The target is a DUF1934 domain-containing protein from unclassified Candidatus Epulonipiscium, possibly a single domain of it.

Target sequence: MDNIKLHIKEIQSYEDFQNETKYTVNAKMGKKDKTVFIRYEHEGIKVNIKVKNEKIEISQEENGISKNILIFIENKPWQYRLYTEVGNIDIKISTQKIEYSYEPLHLYLKYDVLMNEKKISTNEYHYNLDL

Starting nanobody, numbered sequentially along the chain: QVQLVESGGRLVQTGGSLRLSCAASGDTLRVTLYGWFRQAPGKEREFVAAIIARGAATYYADSVAGRFTISRDNAKNTVALQMNSLKPEDTAIYYCAADGLGLFGLPNFYWGQGTQVTVSS

The predicted pose of the binder on its target:
């Protein structure tokens, strides 16, 4: 596992406005066989990313408790039930595009978030080595 | 980081109307969506309505579409739910919610403590 710095850009696009957030994290990166692992922490949440065979799995851990595992596969929707202290929320993630390279590390995700079968947003994540 | 306080819940007759209000405070600039959810005794919390925090798009559960209207006043940081043609099935604790957007765009809701709506026959 190598120590790296990642520049992360998040973009959320709604029908009539867009949010953009940028930040840098200290991450650990490793490769075993054809699977790449990236781990970092942001705002108290531990994020684990696994990249294999054009599939991206992302898991999150907060206060020692694992949360949802997100699956990103181009053009394949995935439904999630989010468990909260006060109830459950059903959403759907529909992946539009994945771009990935290992050397240099680059990861791009573009996907739609749907709630009650209606598209709420289109989200984009850019992961690049911090130069 | 976001605090929500609901008000306006009370007892009303079937066919009546009621307006709920939710005051938002704290780090509201990161909020992307406000919503109302409700929970009847012995049931799971269910989605009622949502409105984009900076825009006009609104969303409604089928069970309330055409009867309920969600609106927002950004100057006052308030969200309202106008409930018309109320039915006994609308009896529930109503919760205001704000999505501060979690990692990877997943909902990360902040919740109010709820306000009781009771619709009598």
């Amino acid at each position: 596992m190598d120590n790296i710095k990642l520049h992360i850009k998040e973009i959320q696009s709604y029908e009539d406005f867009q949010n953009e957030t940028k930040y840098t994290v200290n991450a650990k990166m490793g490769k075993k066989d054809k699977t790449v692992f990236i781990r970092y922490e942001h705002e108290g949440i531990k994020v684990n990313i696994k990249v294999k065979n054009e599939k991206i799995e992302i898991s999150q851990e907060e206060n020692g408790i694992s949360k949802n595992i997100l699956i990103f596969i181009e053009n394949k929707p995935w439904q999630y039930r989010l468990y909260t202290e006060v109830g459950n929320i059903d959403i759907k993630i529909s992946t539009q595009k994945i771009e990935y390279s290992y050397e240099p590390l680059h990861l791009y995700l573009k996907y739609d978030v749907l709630m009650n079968e209606k598209k709420i947003s289109t989200n984009e994540y850019h992961y690049n080595l911090d130069l | 980081q976001v605090q929500l306080v609901e008000s306006g819940g009370r007892l009303v007759q079937t066919g009546g109307s009621l307006r709920l209000s939710c005051a938002a405070s704290g780090d509201t600039l990161r909020v992307t969506l406000y919503g109302w959810f409700r929970q009847a005794p012995g049931k799971e919390r269910e989605f009622v309505a949502a409105i984009i925090a900076r825009g006009a798009a609104t969303y409604y559960a089928d069970s309330v579409a055409g009867r309920f209207t969600i609106s927002r006043d950004n100057a006052k940081n308030t969200v309202a739910l106008q409930m018309n043609s109320l039915k006994p099935e609308d009896t529930a604790i109503y919760y205001c919610a704000a999505d501060g957007l979690g990692l990877f765009g997943l909902p990360n809701f902040y919740w109010g403590q709820g306000t009781q709506v009771t619709v009598s026959s």

All structures and binding outcomes here are computed predictions, not measurements.

## Design 1: F109V

The binder's Phe109, in CDR3, packs against the target's Ile89. Adding F109V should make binding weaker, so the starting sequence remains the baseline. The model cannot place this variant reliably, but valine may be too short to replace the ring.

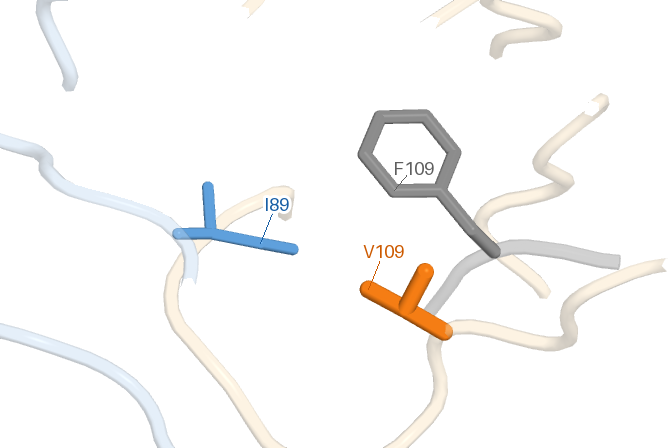
F109V beside target Ile89, with the old side chain gray, the new one orange and target residues blue. Throughout, dashed lines are the polar contacts of just the one model drawn; a bond that most other predictions lack is treated as absent in the text.

## Design 2: R30Q

Arg30, in the binder's CDR1, has no lasting contact with the target. The predicted effect of R30Q on complex formation is negligible, and the baseline stands. Glutamine finds no steady partner either, so the charge here seems dispensable.

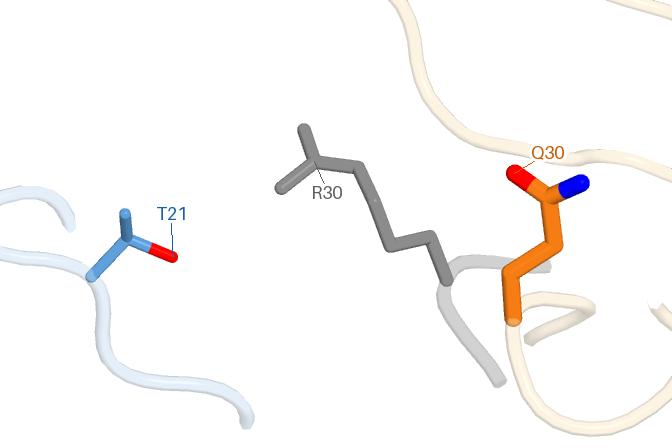
R30Q, shown with target Thr21.

## Design 3: F104L

CDR3's Phe104 nestles among target Val47, Ile58, Leu70 and Tyr125, while its backbone hydrogen-bonds to target Tyr111 and Tyr125. Taken on its own, F104L appears binding-neutral in the model and is not adopted. Leucine keeps only the packing against Ile58 and Tyr125 and the bond to Tyr111. It may fill enough of this hydrophobic pocket to get by.

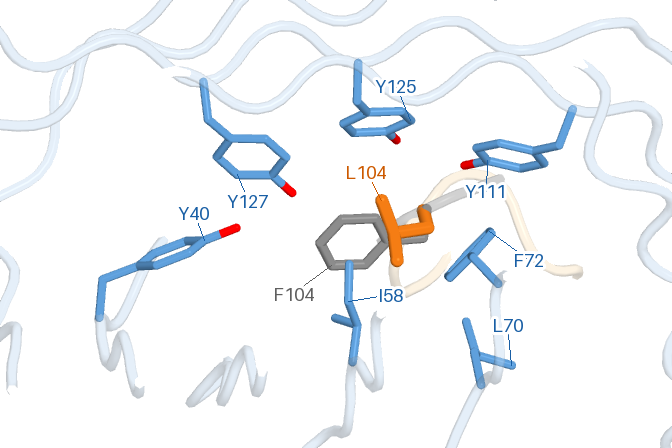
F104L among target residues including Ile58, Leu70, Tyr111 and Tyr125.

## Design 4: I52L

Ile52, in CDR2, rests against the target's Tyr14 and Phe17. If the binder takes on I52L, its predicted engagement is enhanced, and this design becomes the baseline. Leucine keeps both aromatic partners and also reaches target Asp16. Branching farther from the backbone probably suits the shape of this patch.

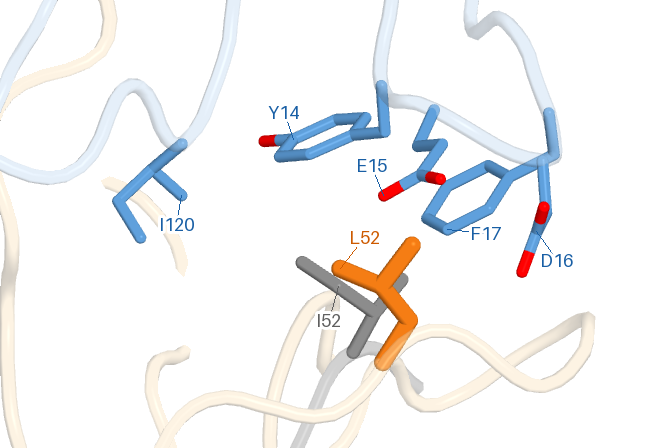
I52L with target Tyr14, Glu15, Asp16, Phe17 and Ile120.

## Design 5: L33I

The binder's Leu33, in CDR1, leans on target Ile120. For L33I, the computed verdict is a severely impaired binder, and leucine stays. Isoleucine still meets Ile120 and adds target Tyr14, so the contacts do not explain the drop.

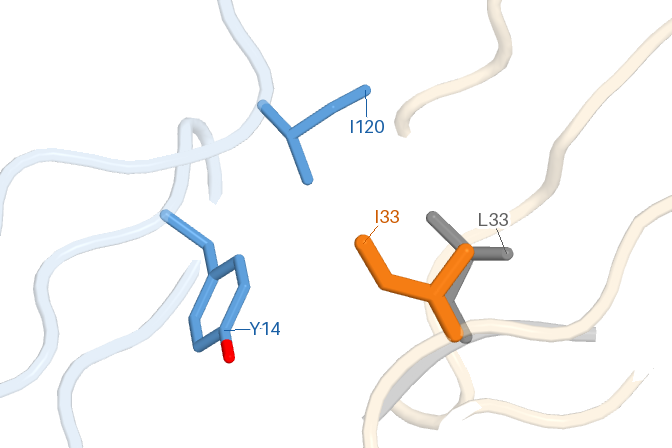
L33I next to target Tyr14 and Ile120.

## Design 6: L101M

In CDR3, Leu101 lies against the target's Gln12. Introducing L101M should leave binding about the same, so the baseline holds. Methionine keeps that contact, and binder Leu106 picks up target Asn68 without evident benefit. Either nonpolar side chain seems adequate.

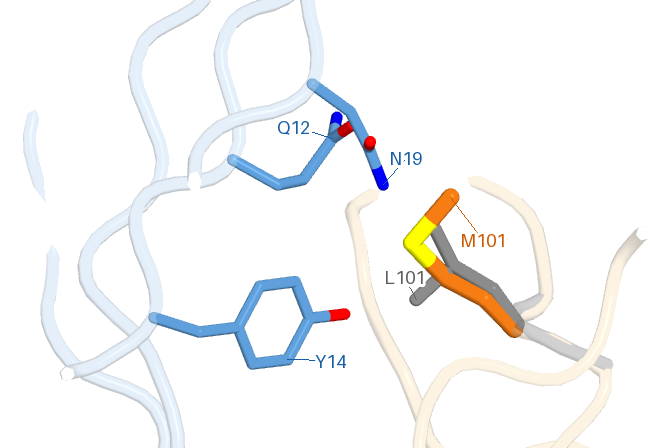
L101M with target Gln12, Tyr14 and Asn19.

## Design 7: A56I

Ala56, in CDR2, hydrogen-bonds through its backbone to target Asp16. The modelled consequence of A56I for binding is essentially none, and alanine is retained. Isoleucine makes the same bond and nothing more, suggesting that the main chain does the work.

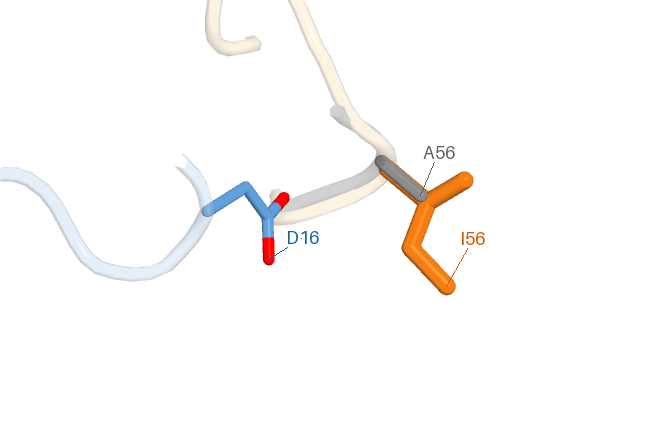
A56I beside target Asp16.

## Design 8: G55R

CDR2's Gly55 only grazes the target's Asp16. By itself, G55R is predicted to disfavor binding strongly and is discarded. No dependable model of the complex emerges, despite the prospect of pairing arginine with aspartate. The loop may need a backbone shape that only glycine adopts easily.

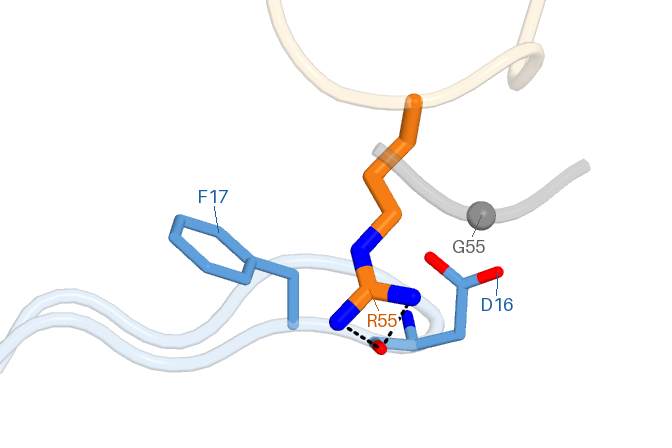
G55R near target Asp16 and Phe17.

## Design 9: L52Y

The binder's Leu52 touches target Tyr14, Asp16 and Phe17. With L52Y, engagement is expected to be greatly impaired, so the baseline keeps leucine. Tyrosine still packs on Tyr14 and hydrogen-bonds to the backbone of target Ile120, but it loses Asp16 and Phe17, while binder Leu33 leaves Ile120. The ring is probably too large to sit where leucine does.

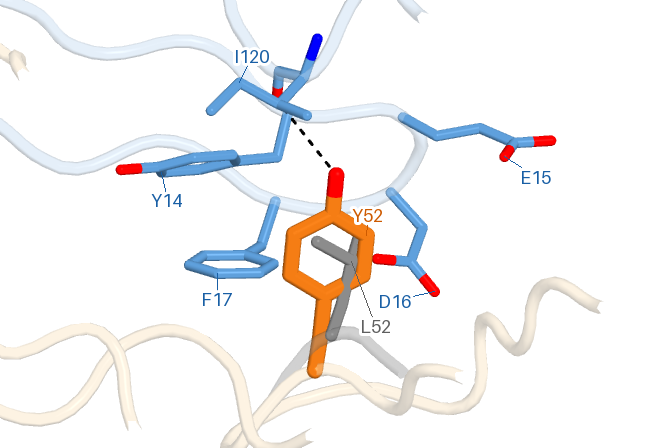
L52Y with target Tyr14, Glu15, Asp16, Phe17 and Ile120.

## Design 10: A57H

Ala57, in CDR2, contacts target Glu15 and makes a backbone hydrogen bond to target Asp16. The predicted verdict on A57H is an improved binder, and it joins I52L in the baseline. Histidine keeps both interactions, although binder Leu33 loses target Ile120. No new partner explains the gain, but a larger, polar ring may complement the acidic loop better than a methyl group.

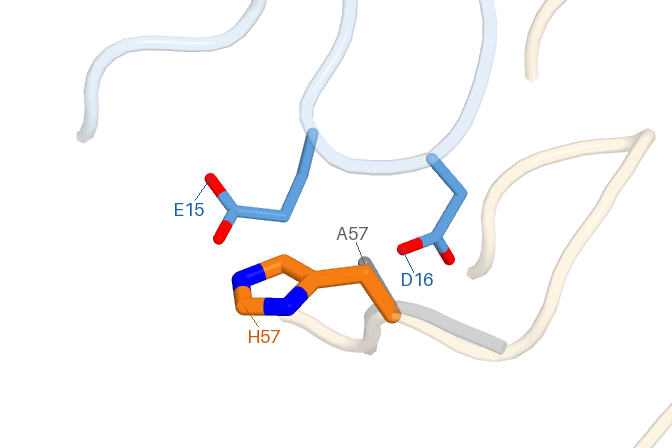
A57H beside target Glu15 and Asp16.

## Design 11: F109Y

In the current baseline, binder Phe109 touches target Met115 as well as Ile89. Adding F109Y should weaken binding, and the change is dropped. Tyrosine holds Ile89 but loses Met115, perhaps because its hydroxyl suits this nonpolar patch poorly. Together with the valine result, this points to a large, purely hydrophobic side chain.

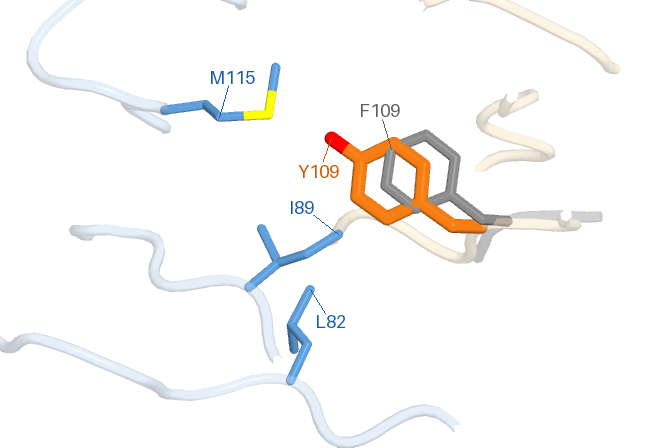
F109Y with target Leu82, Ile89 and Met115.

## Design 12: L52V

Binder Leu52 now spans target Tyr14, Glu15, Asp16 and Phe17. For complex formation, L52V brings a predicted loss, so leucine remains. Valine gives up Tyr14 and Glu15. Elsewhere, binder Tyr60 gains a backbone hydrogen bond to target Lys118, and binder Phe104 loses target Gln60. Leucine seems to offer reach that valine and isoleucine lack, without tyrosine's bulk.

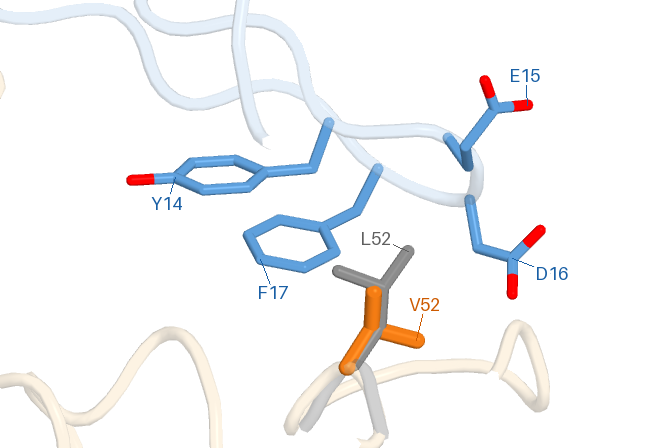
L52V with target Tyr14, Glu15, Asp16 and Phe17.

## Design 13: L103N

Leu103, in CDR3, packs against the target's Ile45 and Gln60. As a single change, L103N appears to favor binding in the model and is carried into the baseline. Asparagine gives up Ile45 but hydrogen-bonds to Gln60, and the binder's framework Phe37 gains contact with target Ile89. An amide is plausibly a better partner for glutamine than a hydrocarbon is.

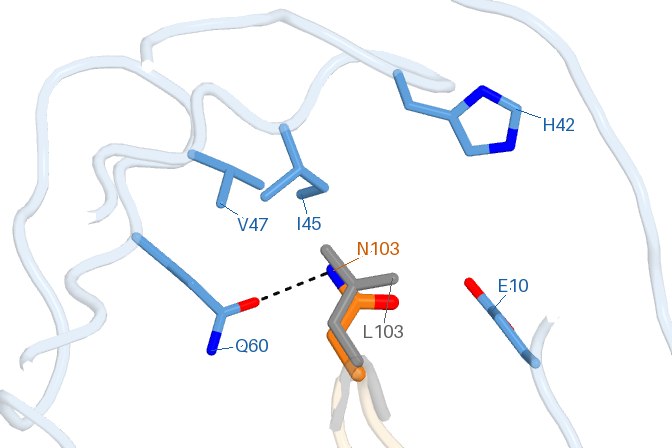
L103N among target Glu10, His42, Ile45, Val47 and Gln60.

## Design 14: R54E

CDR2's Arg54 lies along target Phe17 and hydrogen-bonds to target Asn19. If the binder acquires R54E, predicted engagement falls sharply, and arginine is kept. The variant's position on the target is uncertain. Glutamate probably cannot mimic arginine's long, flat contact with the ring, and the target's nearby Glu15 and Asp16 may repel it.

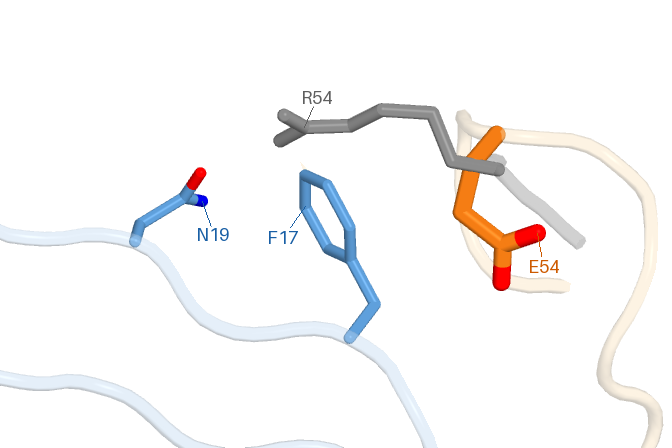
R54E beside target Phe17 and Asn19.

## Design 15: Y59T

Tyr59, in CDR2, rests on the target's Lys118 and Ile120. Y59T is judged computationally to be a much poorer binder, leaving the baseline unchanged. Threonine merely brushes Lys118. The binder also loses Leu52's packing and Ala56's backbone bond with target Asp16, along with Arg54's bond to target Asn19. The tyrosine ring may therefore brace the whole loop.

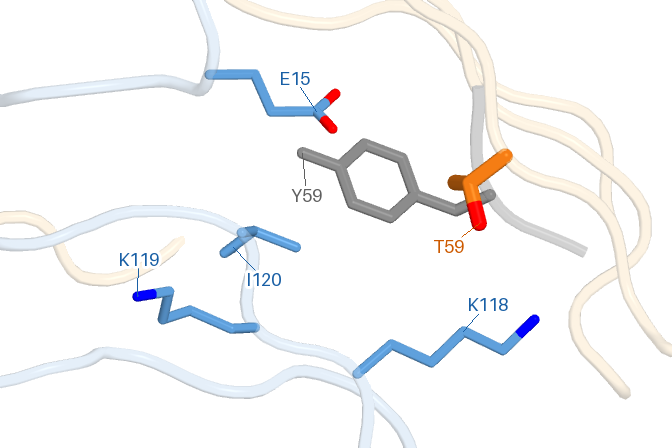
Y59T with target Glu15, Lys118, Lys119 and Ile120.

## Design 16: F104I

Binder Phe104 currently contacts target Val47, Ile58, Gln60, Leu70 and Tyr125, with backbone bonds to target Tyr111 and Tyr125. Adding F104I should make binding far weaker, so phenylalanine stays. Isoleucine preserves the bonds but packs only against Ile58 and Tyr125, and binder Asn103 now bonds to Gln60 through its backbone instead of its side chain. Leucine lost similar packing harmlessly in an earlier baseline, so the trouble may be isoleucine's branching next to the main chain.

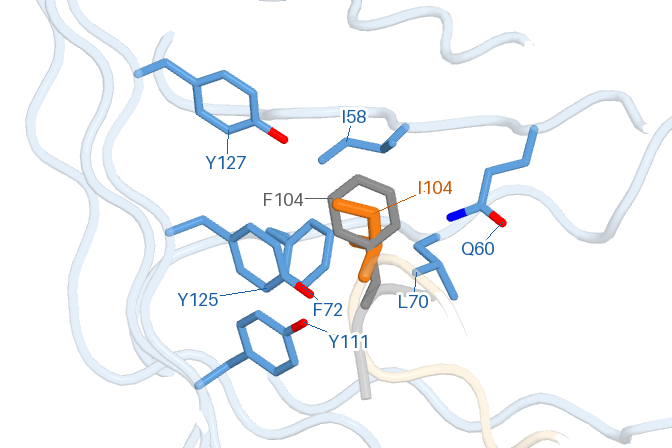
F104I among target residues including Ile58, Gln60, Leu70, Tyr111 and Tyr125.

## Design 17: G55D

The binder's Gly55 still makes only glancing contact with target Asp16. The computed effect of G55D on complex formation is a large loss, and glycine is retained. The model again settles on no reliable arrangement. Since both charges fare badly, backbone geometry or lack of room is a likelier cause than repulsion alone.

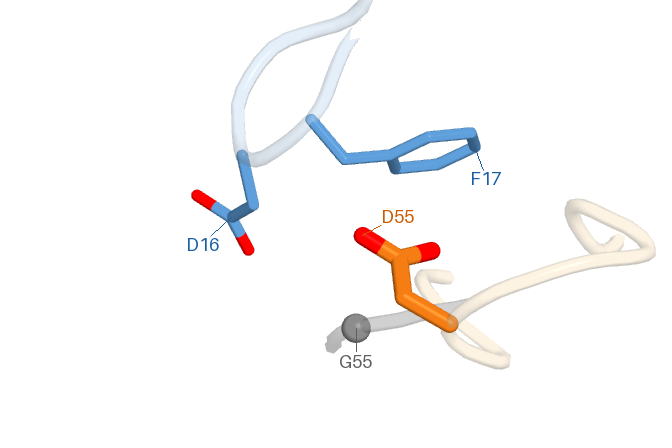
G55D near target Asp16 and Phe17.

## The resulting nanobody

The best design combines I52L, A57H and L103N. It is predicted to bind far better than the starting nanobody, with a confidently modelled interface.

Final sequence: QVQLVESGGRLVQTGGSLRLSCAASGDTLRVTLYGWFRQAPGKEREFVAAILARGAHTYYADSVAGRFTISRDNAKNTVALQMNSLKPEDTAIYYCAADGLGNFGLPNFYWGQGTQVTVSS

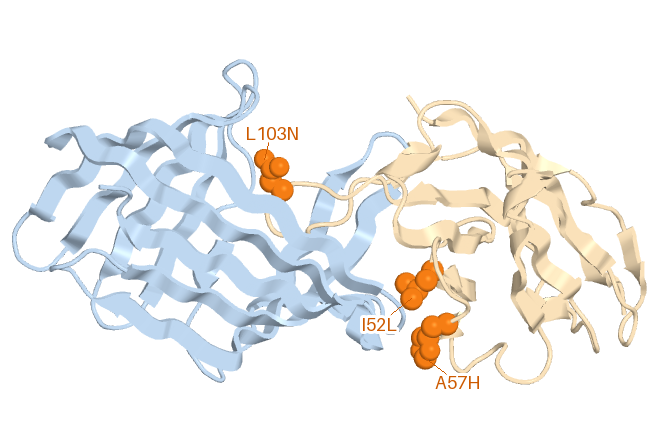
The final complex, with the target pale blue, the binder pale orange and side chains that differ from the start as orange spheres.

## What the predictions favor

In CDR2, the predictions favor a close fit to the target's stretch from Tyr14 to Asn19. Binder position 52 does best with leucine, 54 with arginine and 57 with a histidine against the acidic loop. Position 55 appears to need glycine, and 59 a large side chain such as tyrosine to cover target Lys118 and Ile120.

In CDR3, they favor phenylalanine or leucine at 104, in the pocket around target Ile58 and Tyr125. Beside it, position 103 prefers asparagine, which can hydrogen-bond to target Gln60. Position 109 prefers phenylalanine against target Ile89 and Met115.

The binder's framework also contributes, although these positions are untested. Phe37, Phe47 and Trp111 cover a patch formed by target Val86, Ile89 and Met115, while binder Glu44 and Asp62 form salt bridges with target Arg81 and Lys118, respectively.

Binder positions 30, 56 and 101 tolerate the substitutions tried, with no predicted gain. The models argue against isoleucine at 33 or 104, valine or tyrosine at 52 or 109, glutamate at 54, a charged residue at 55 and a short side chain at 59. Throughout, side-chain shape seems to matter as much as hydrophobicity, since even leucine and isoleucine are not interchangeable.